A minibinder for an Arc family DNA-binding protein

The starting design was an 86-residue minibinder, mostly helical with a short strand near its N-terminus, set against an Arc family DNA-binding protein from Paracoccaceae. All structures and outcomes here are computational predictions, not assay results.

Target sequence: MAEDQNRTYDSQYLLRLPSGMRDRIKAAAAGNNRSMNAEIVATLEEKYPSPQKDLELSTLASWLDYVETGGPDEEFDDRLFEINDRLGKHQATKHLRLSLLVNGESEDMTANVILMRRHPEDDGR

Starting binder: RKIKKRKKSSELLEKIAENAEKMTPKELAEALIEYVKSILEAAGIEDSEELEEAIEEFREAVEENPPLNDVDILIELLLEIQPFFQ

Predicted complex (target, then binder):
Amino acid sequence: MAEDQNRTYDSQYLLRLPSGMRDRIKAAAAGNNRSMNAEIVATLEEKYPSPQKDLELSTLASWLDYVETGGPDEEFDDRLFEINDRLGKHQATKHLRLSLLVNGESEDMTANVILMRRHPEDDGR
Amino acid sequence: RKIKKRKKSSELLEKIAENAEKMTPKELAEALIEYVKSILEAAGIEDSEELEEAIEEFREAVEENPPLNDVDILIELLLEIQPFFQ
Repeated sequence: MAEDQNRTYDSQYLLRLPSGMRDRIKAAAAGNNRSMNAEIVATLEEKYPSPQKDLELSTLASWLDYVETGGPDEEFDDRLFEINDRLGKHQATKHLRLSLLVNGESEDMTANVILMRRHPEDDGR
Repeated sequence: RKIKKRKKSSELLEKIAENAEKMTPKELAEALIEYVKSILEAAGIEDSEELEEAIEEFREAVEENPPLNDVDILIELLLEIQPFFQ
């Protein structure tokens, strides 16, 4: 009996298949090195893709604010790491990261958080 | 090693984002140029003829083929001017 893995699925539906279709799906899944369930879901995603969620400018602005002011300075690097992980998961920003631009010397040193190209090698040339 | 001050750049971007629906791509591009220039100024990066040429190329690109997503407008600007960060 298959385990219920609810973390990735919101609902269940009992699907009745025509004669022979289970075997064809099983063969295709084996060819793709995945379970029948994964094969079916992948096929349905191809036909009925989720709407691709565009990143909104307001969401990006809130992420910058979170990094800059969302907690004590001792946790700044943790917040930066968290947001850079999120940027890597969005199609529009996966090749970018937040960095610090530093100005000044010693006790007058200041910094701004800005989006920059992720270093190196992911240029399309 | 700890940075003594961080300037808050997010406030200007938040204001731009709140009004972005009401802006044309060209208007949004101009607001984002102002935002990025404020960051460059705070970082001590001098204005230059080369920087202004890069910004003008960005303006022309947006006018000719505006990105559909507002975030992509910002990203295009940042990629154009990234060489000036060093």

The binder's strand, Lys5 to Lys7, paired with the target's backbone at Met109 and Ala111. Its first helix lay along the target helix running from Leu57 to Glu68, while its second reached Leu101 and Ile114. Its fourth helix stretched across a largely hydrophobic surface, from the target's Leu55 and Leu57 to Met116 and Arg117. Each variant was built on, and compared with, the best design so far, called the parent sequence.

Ser10Ala, at the start of the binder's first helix, came out level with the parent sequence in the prediction. Alanine gave up the hydrogen bonds to the target's Asp65 and Glu68 but still rested against Leu64 and Asp65, suggesting that those bonds contributed little overall.

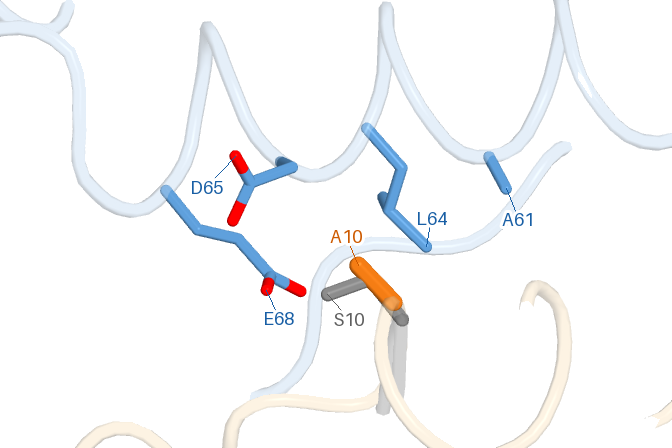
Ser10Ala near target Leu64, Asp65 and Glu68, with the old side chain in gray, the new one in orange and target residues in blue. Throughout, dashed lines are the polar contacts of just the one model drawn; the text counts only contacts that most of the models share.

Lys2Leu, Asp70Asn and Leu74Asn together fell far behind, and no reliable complex was predicted. Lys2, in the N-terminal loop, had lacked a regular partner. In the fourth helix, Asp70 had touched the target's Leu57, and Leu74 had grazed Leu57 and Leu60. A polar asparagine may suit those leucines poorly, though it was not tested alone.

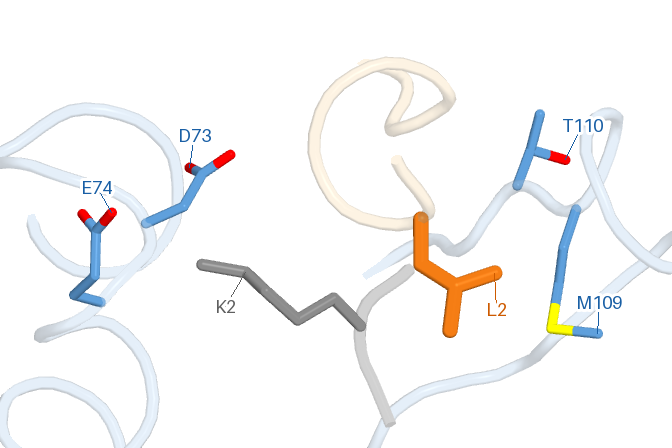
Lys2Leu overlaid on the parent pose, with target Asp73, Glu74, Met109 and Thr110.

Ile75Tyr, in the fourth helix, came out behind. Isoleucine had sat against the target's Leu96, and tyrosine kept that contact while also reaching His95 and Arg117. The extra contacts do not explain the loss, although the ring may fit this spot less well than isoleucine.

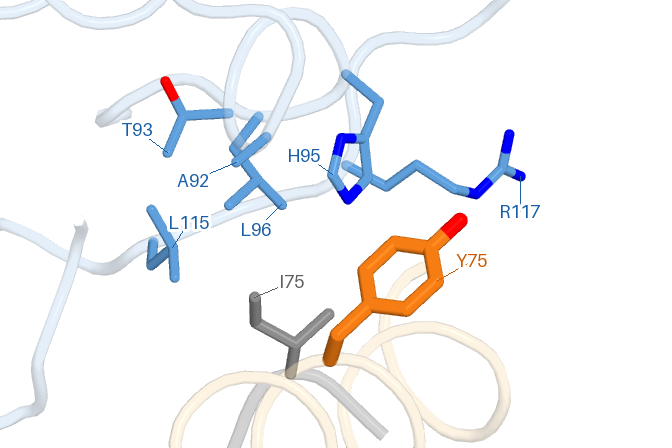
Ile75Tyr with target His95, Leu96 and Arg117.

The prediction put Ile3Pro, Leu13Glu and Glu14Lys behind the parent sequence. Proline kept the N-terminal loop against the target's Ala111 and added Thr110. In the first helix, position 13 left Leu57 and Ala61 for Leu64, bringing a negative charge near the target's Glu68. Lys14 removed a like-charge pairing with Asp65 but lost Ala61. The new repulsion is one possible cause.

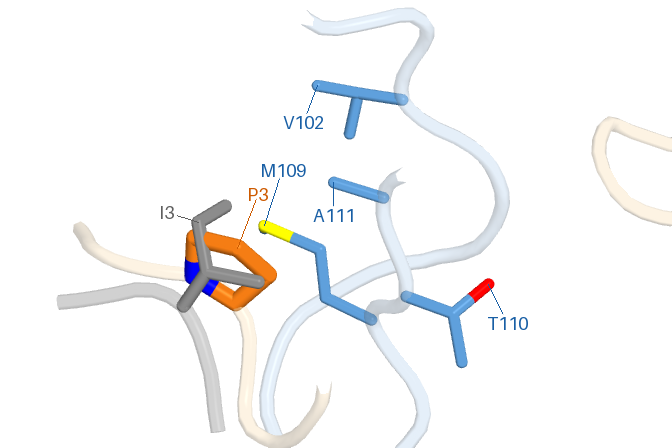
Ile3Pro with target Val102, Thr110 and Ala111.

Leu28Met and Ile39Val in the second helix, with Leu74Thr in the fourth, finished far behind and gave no dependable binding pose. Ile39 had leaned on the target's Asn112 and Ile114, while both leucines had brushed Leu57. Shrinking positions 39 and 74 may have weakened the interface or the binder's own core.

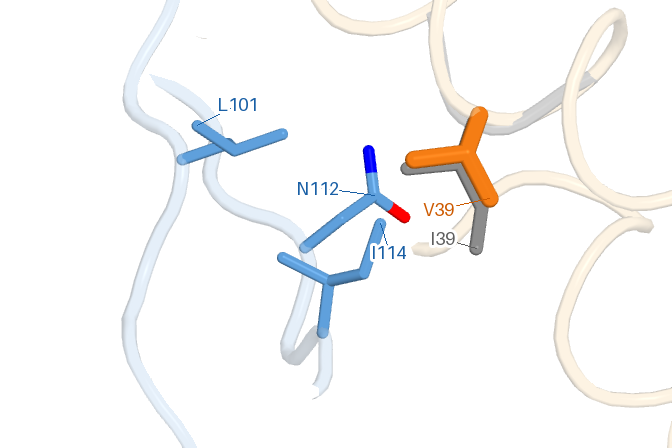
Ile39Val overlaid on the parent pose, with target Leu101, Asn112 and Ile114.

Leu13Pro, Ala17Leu and Leu32Ala also came out far behind, with the binder's placement uncertain. Leu13 and Ala17 had held the first helix against the target's Leu57, Ser58 and Ala61, and Leu32 in the second helix had just reached Leu57. Proline disrupts helices, and leucine might crowd the space an alanine filled, but these effects cannot be separated.

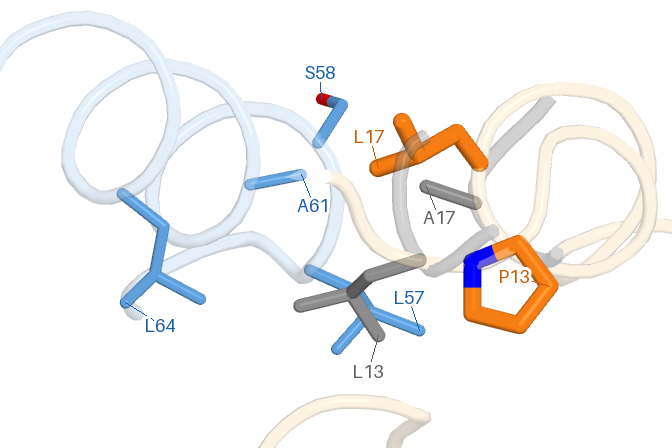
Ala17Leu and Leu13Pro overlaid on the parent pose, with target Leu57, Ser58, Ala61 and Leu64.

Arg1Asn, Lys8Ser and Ser38Lys left the prediction about where it was. Position 1 at the terminus and position 38 in the second helix had no lasting target contact before or after. In the loop following the strand, Ser8 traded lysine's contact with the target's Thr69 for a hydrogen bond to Glu68, apparently an even exchange.

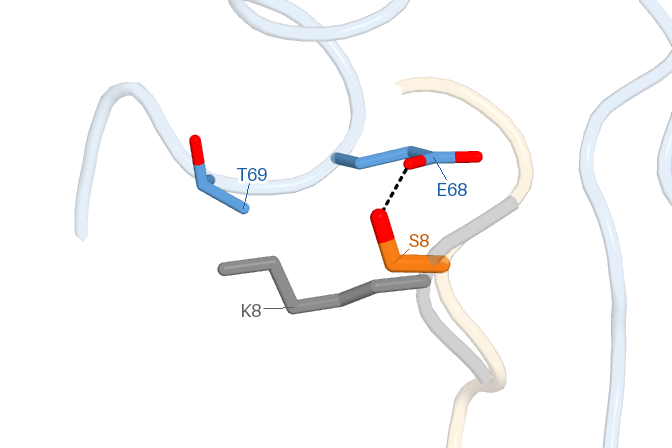
Lys8Ser with target Glu68 and Thr69.

Lys4Gln, just before the strand, came out neither ahead nor behind. Lysine had touched the target's Glu107, whereas glutamine found no consistent partner. That contact therefore seemed dispensable, despite the complementary charges.

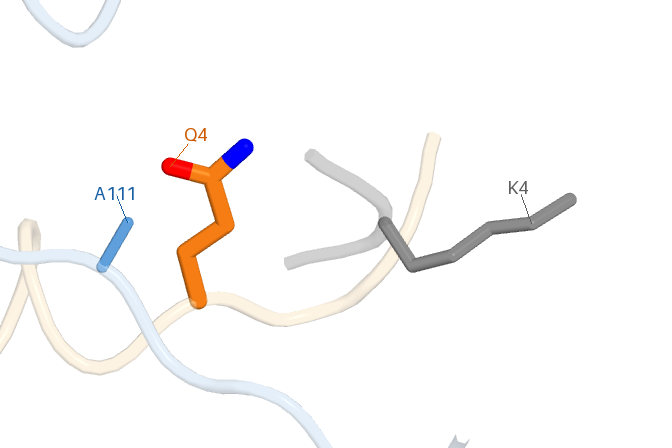
Lys4Gln with target Ala111.

With Ser9His, Ala17Met and Ile75Met, the design dropped far behind, and the prediction could not place it reliably. Ser9, just before the first helix, had hydrogen-bonded to the target's Glu68. Ala17 had faced Leu57 and Ser58, and Ile75 had met Leu96. Crowding at position 17 would fit this result and the earlier one with leucine, though both involved other mutations.

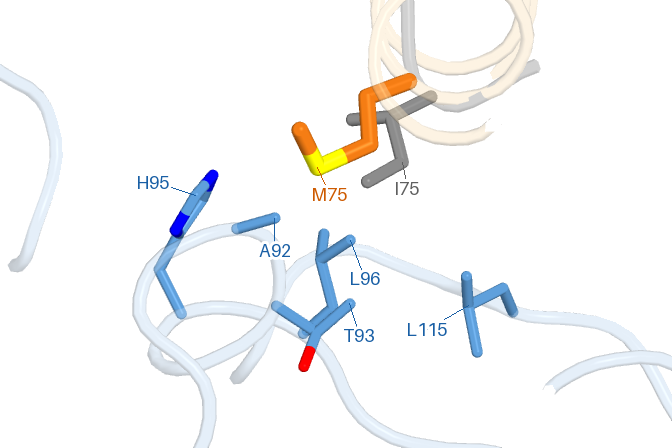
Ile75Met overlaid on the parent pose, with target Ala92, Leu96 and Leu115.

Val71Leu, near the start of the fourth helix, came out ahead and became the parent sequence. Valine had contacted the target's Leu55, Glu56 and Leu57. Leucine kept Leu55 and Leu57 and exchanged Glu56 for Leu60, while the binder's Leu74 settled against Leu57. The longer side chain probably filled this cluster of leucines better, and leucine also favors helices more than valine does.

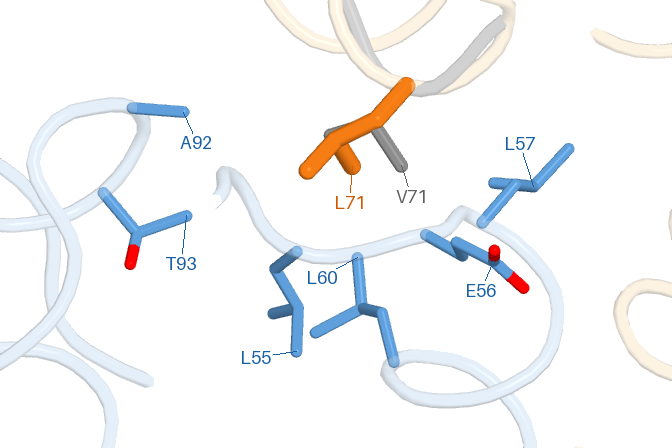
Val71Leu with target Leu55, Glu56, Leu57 and Leu60.

Leu13Phe, Tyr35Arg and Leu68Val landed far behind the new parent sequence. Leu13 had rested on the target's Ala61, but phenylalanine only skimmed Leu64. Position 35 in the second helix lost its light touch on Leu64, and position 68, in a loop, lost the target's Val41. The binder's Ser9 also gave up a hydrogen bond to Glu68. Poorer packing at several sites may have added up.

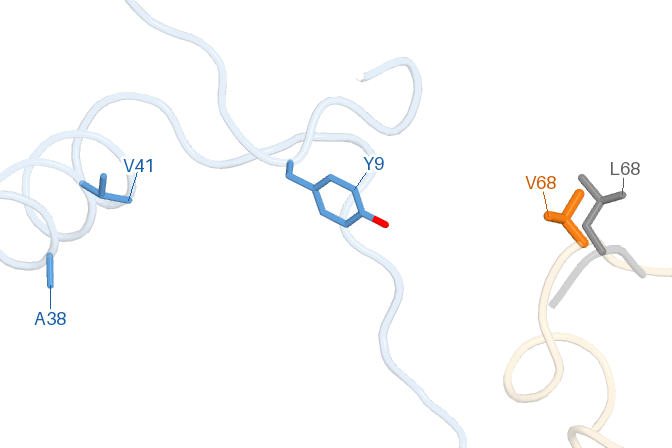
Leu68Val with target Tyr9, Ala38 and Val41.

Arg1Asn, Arg6Ser and Leu13Glu came out far behind, and the binder shifted on the target. Asn1 picked up a contact with the target's Met109. On the strand, Ser6 lost arginine's salt bridge to Asp73 and its contact with Phe76, and the backbone pairing with Ala111 slipped from the binder's Lys5 to Lys4. Glu13 left Ala61 and sat near the acidic Asp65 and Glu68. Since Arg1Asn had been tolerated in another combination, the other mutations are the likelier causes.

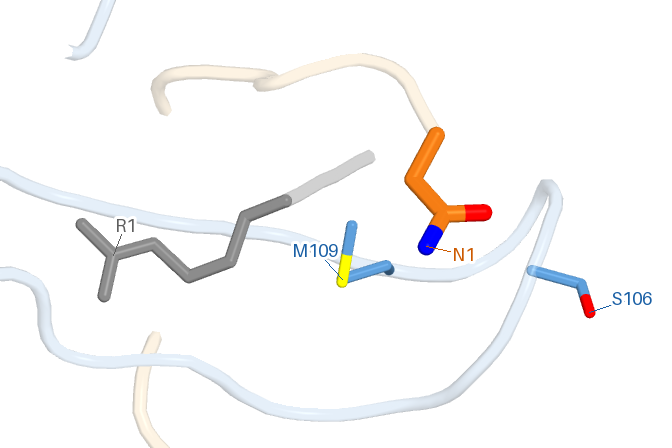
Arg1Asn with target Ser106 and Met109, the old binder overlaid on the new pose.

Leu79Glu, in the fourth helix, trailed the parent sequence in the prediction. Leucine had lain against the target's Arg117, and glutamate formed a salt bridge with it. Elsewhere, the binder's Leu71 lost Leu57 and its Ser10 lost a hydrogen bond to Asp65. The charge pair may not have repaid the loss of hydrophobic packing.

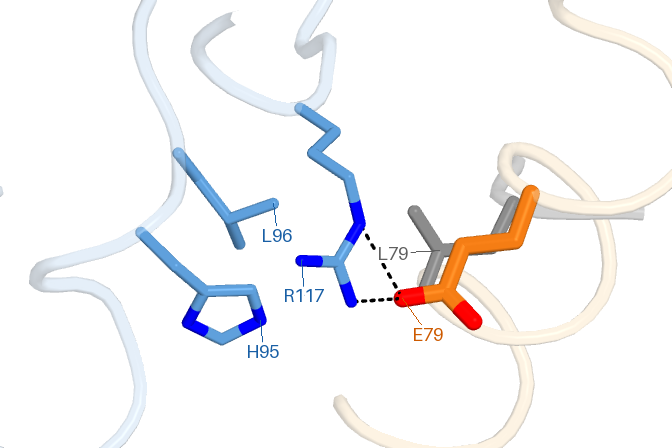
Leu79Glu with target His95, Leu96 and Arg117.

Ser10Ala, Leu78Ile and Phe85Ile came out ahead, and all were carried into the parent sequence. Ala10 stayed against the target's Leu64 and Asp65 and kept the backbone hydrogen bond to Glu68. In the fourth helix, Ile78 retained Ile114 and Leu115, while Ile85 kept Leu101 and Met116 but let go of Ile114. The contacts do not explain the gain. Ser10Ala alone had been neutral earlier, which hints at the isoleucines, but neither was tested alone.

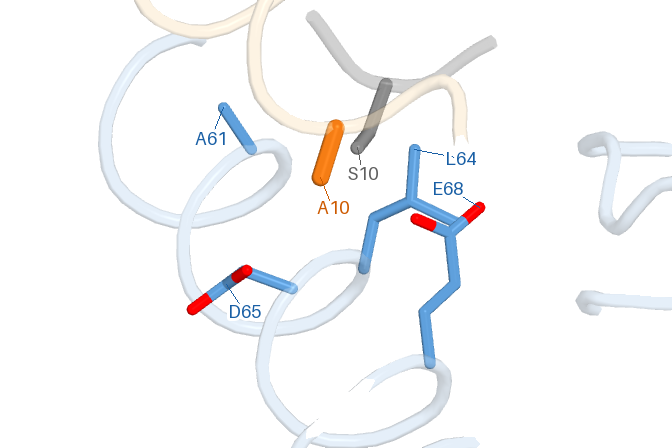
Ser10Ala with target Ala61, Leu64, Asp65 and Glu68.

Lys4Leu finished even with this parent sequence. Lysine had by now been touching the target's Asp108 and forming a backbone hydrogen bond with it, whereas leucine turned to Met109 and Ala111. As with glutamine, this loop position seemed to have little preference.

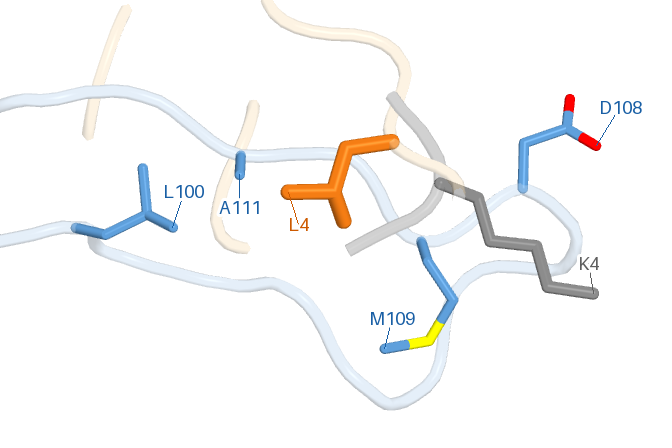
Lys4Leu with target Asp108, Met109 and Ala111.

Next door, Ile3Val made no real difference to the prediction. Both side chains lay against the target's Val102 and Ala111, so the smaller branched residue appeared sufficient.

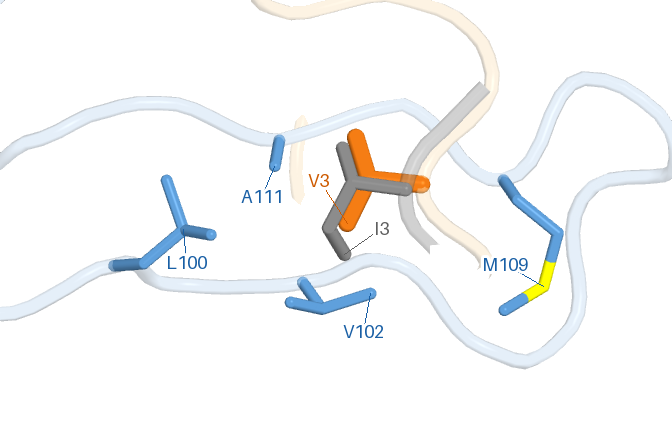
Ile3Val with target Val102 and Ala111.

Gln82Asn, late in the fourth helix, also came out level. Asparagine preserved both the contact with the target's Arg117 and the hydrogen bond to its backbone, suggesting that either amide could reach.

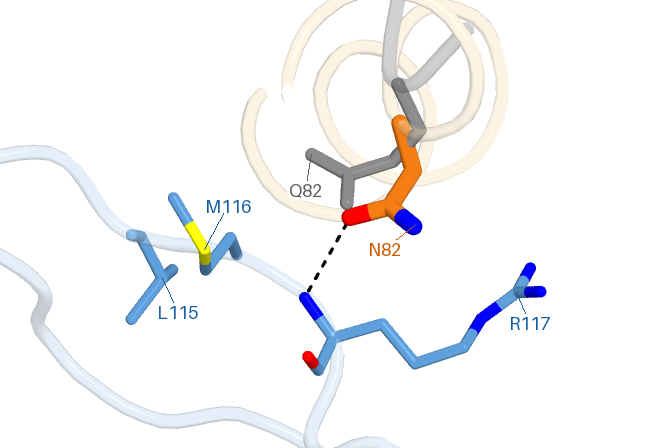
Gln82Asn with target Leu115, Met116 and Arg117.

Glu14Asp, Glu64Gln and Ile78Leu came out behind. Asp14 lost the target's Ala61 but remained near the like-charged Asp65. Position 64, in the third helix, stayed clear of the target, and Leu78 touched Ile114 and Leu115 just as isoleucine had. Elsewhere, the binder's Lys5 and Lys7 lost their backbone bonds to Ala111, and Arg6 lost Phe76. That loosened strand may account for the decline, though no single mutation can be blamed.

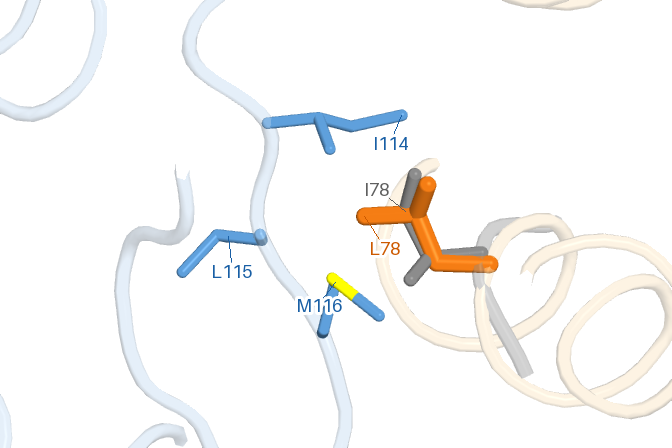
Ile78Leu with target Ile114, Leu115 and Met116.

The best design overall carried Ser10Ala, Val71Leu, Leu78Ile and Phe85Ile. It came out far ahead of the start, with a confidently predicted interface.

Final binder: RKIKKRKKSAELLEKIAENAEKMTPKELAEALIEYVKSILEAAGIEDSEELEEAIEEFREAVEENPPLNDLDILIELILEIQPFIQ

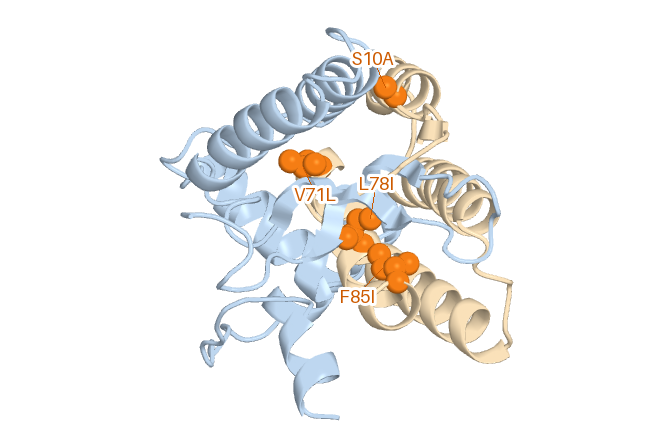
The final complex, with the target in pale blue, the binder in pale orange and the side chains that differ from the start as orange spheres.

Against this target, the predictions favor an aliphatic face on the binder's fourth helix. The clearest preference is for leucine at position 71, among the target's Leu55, Leu57 and Leu60. Leu74 and Ile75 continue that face, and the isoleucines at 78 and 85, supported only in combination, cover Leu101 and Ile114 to Met116, where the second helix's Ile39 also sits. Either amide serves at position 82. Tyrosine at 75 and glutamate at 79 are disfavored, despite the interactions they add.

The predictions also favor keeping the binder's strand paired with the target's Ala111, with Arg6 reaching Asp73 and Phe76. On the first helix, they favor serine or alanine at 10, leucine at 13 and alanine at 17. Acid, proline or phenylalanine at 13, bulk at 17 and polar residues at 74 appeared only in variants that fell behind, always alongside other mutations, so they are best avoided provisionally. Binder positions 1, 4, 8 and 38 appear to leave the most freedom.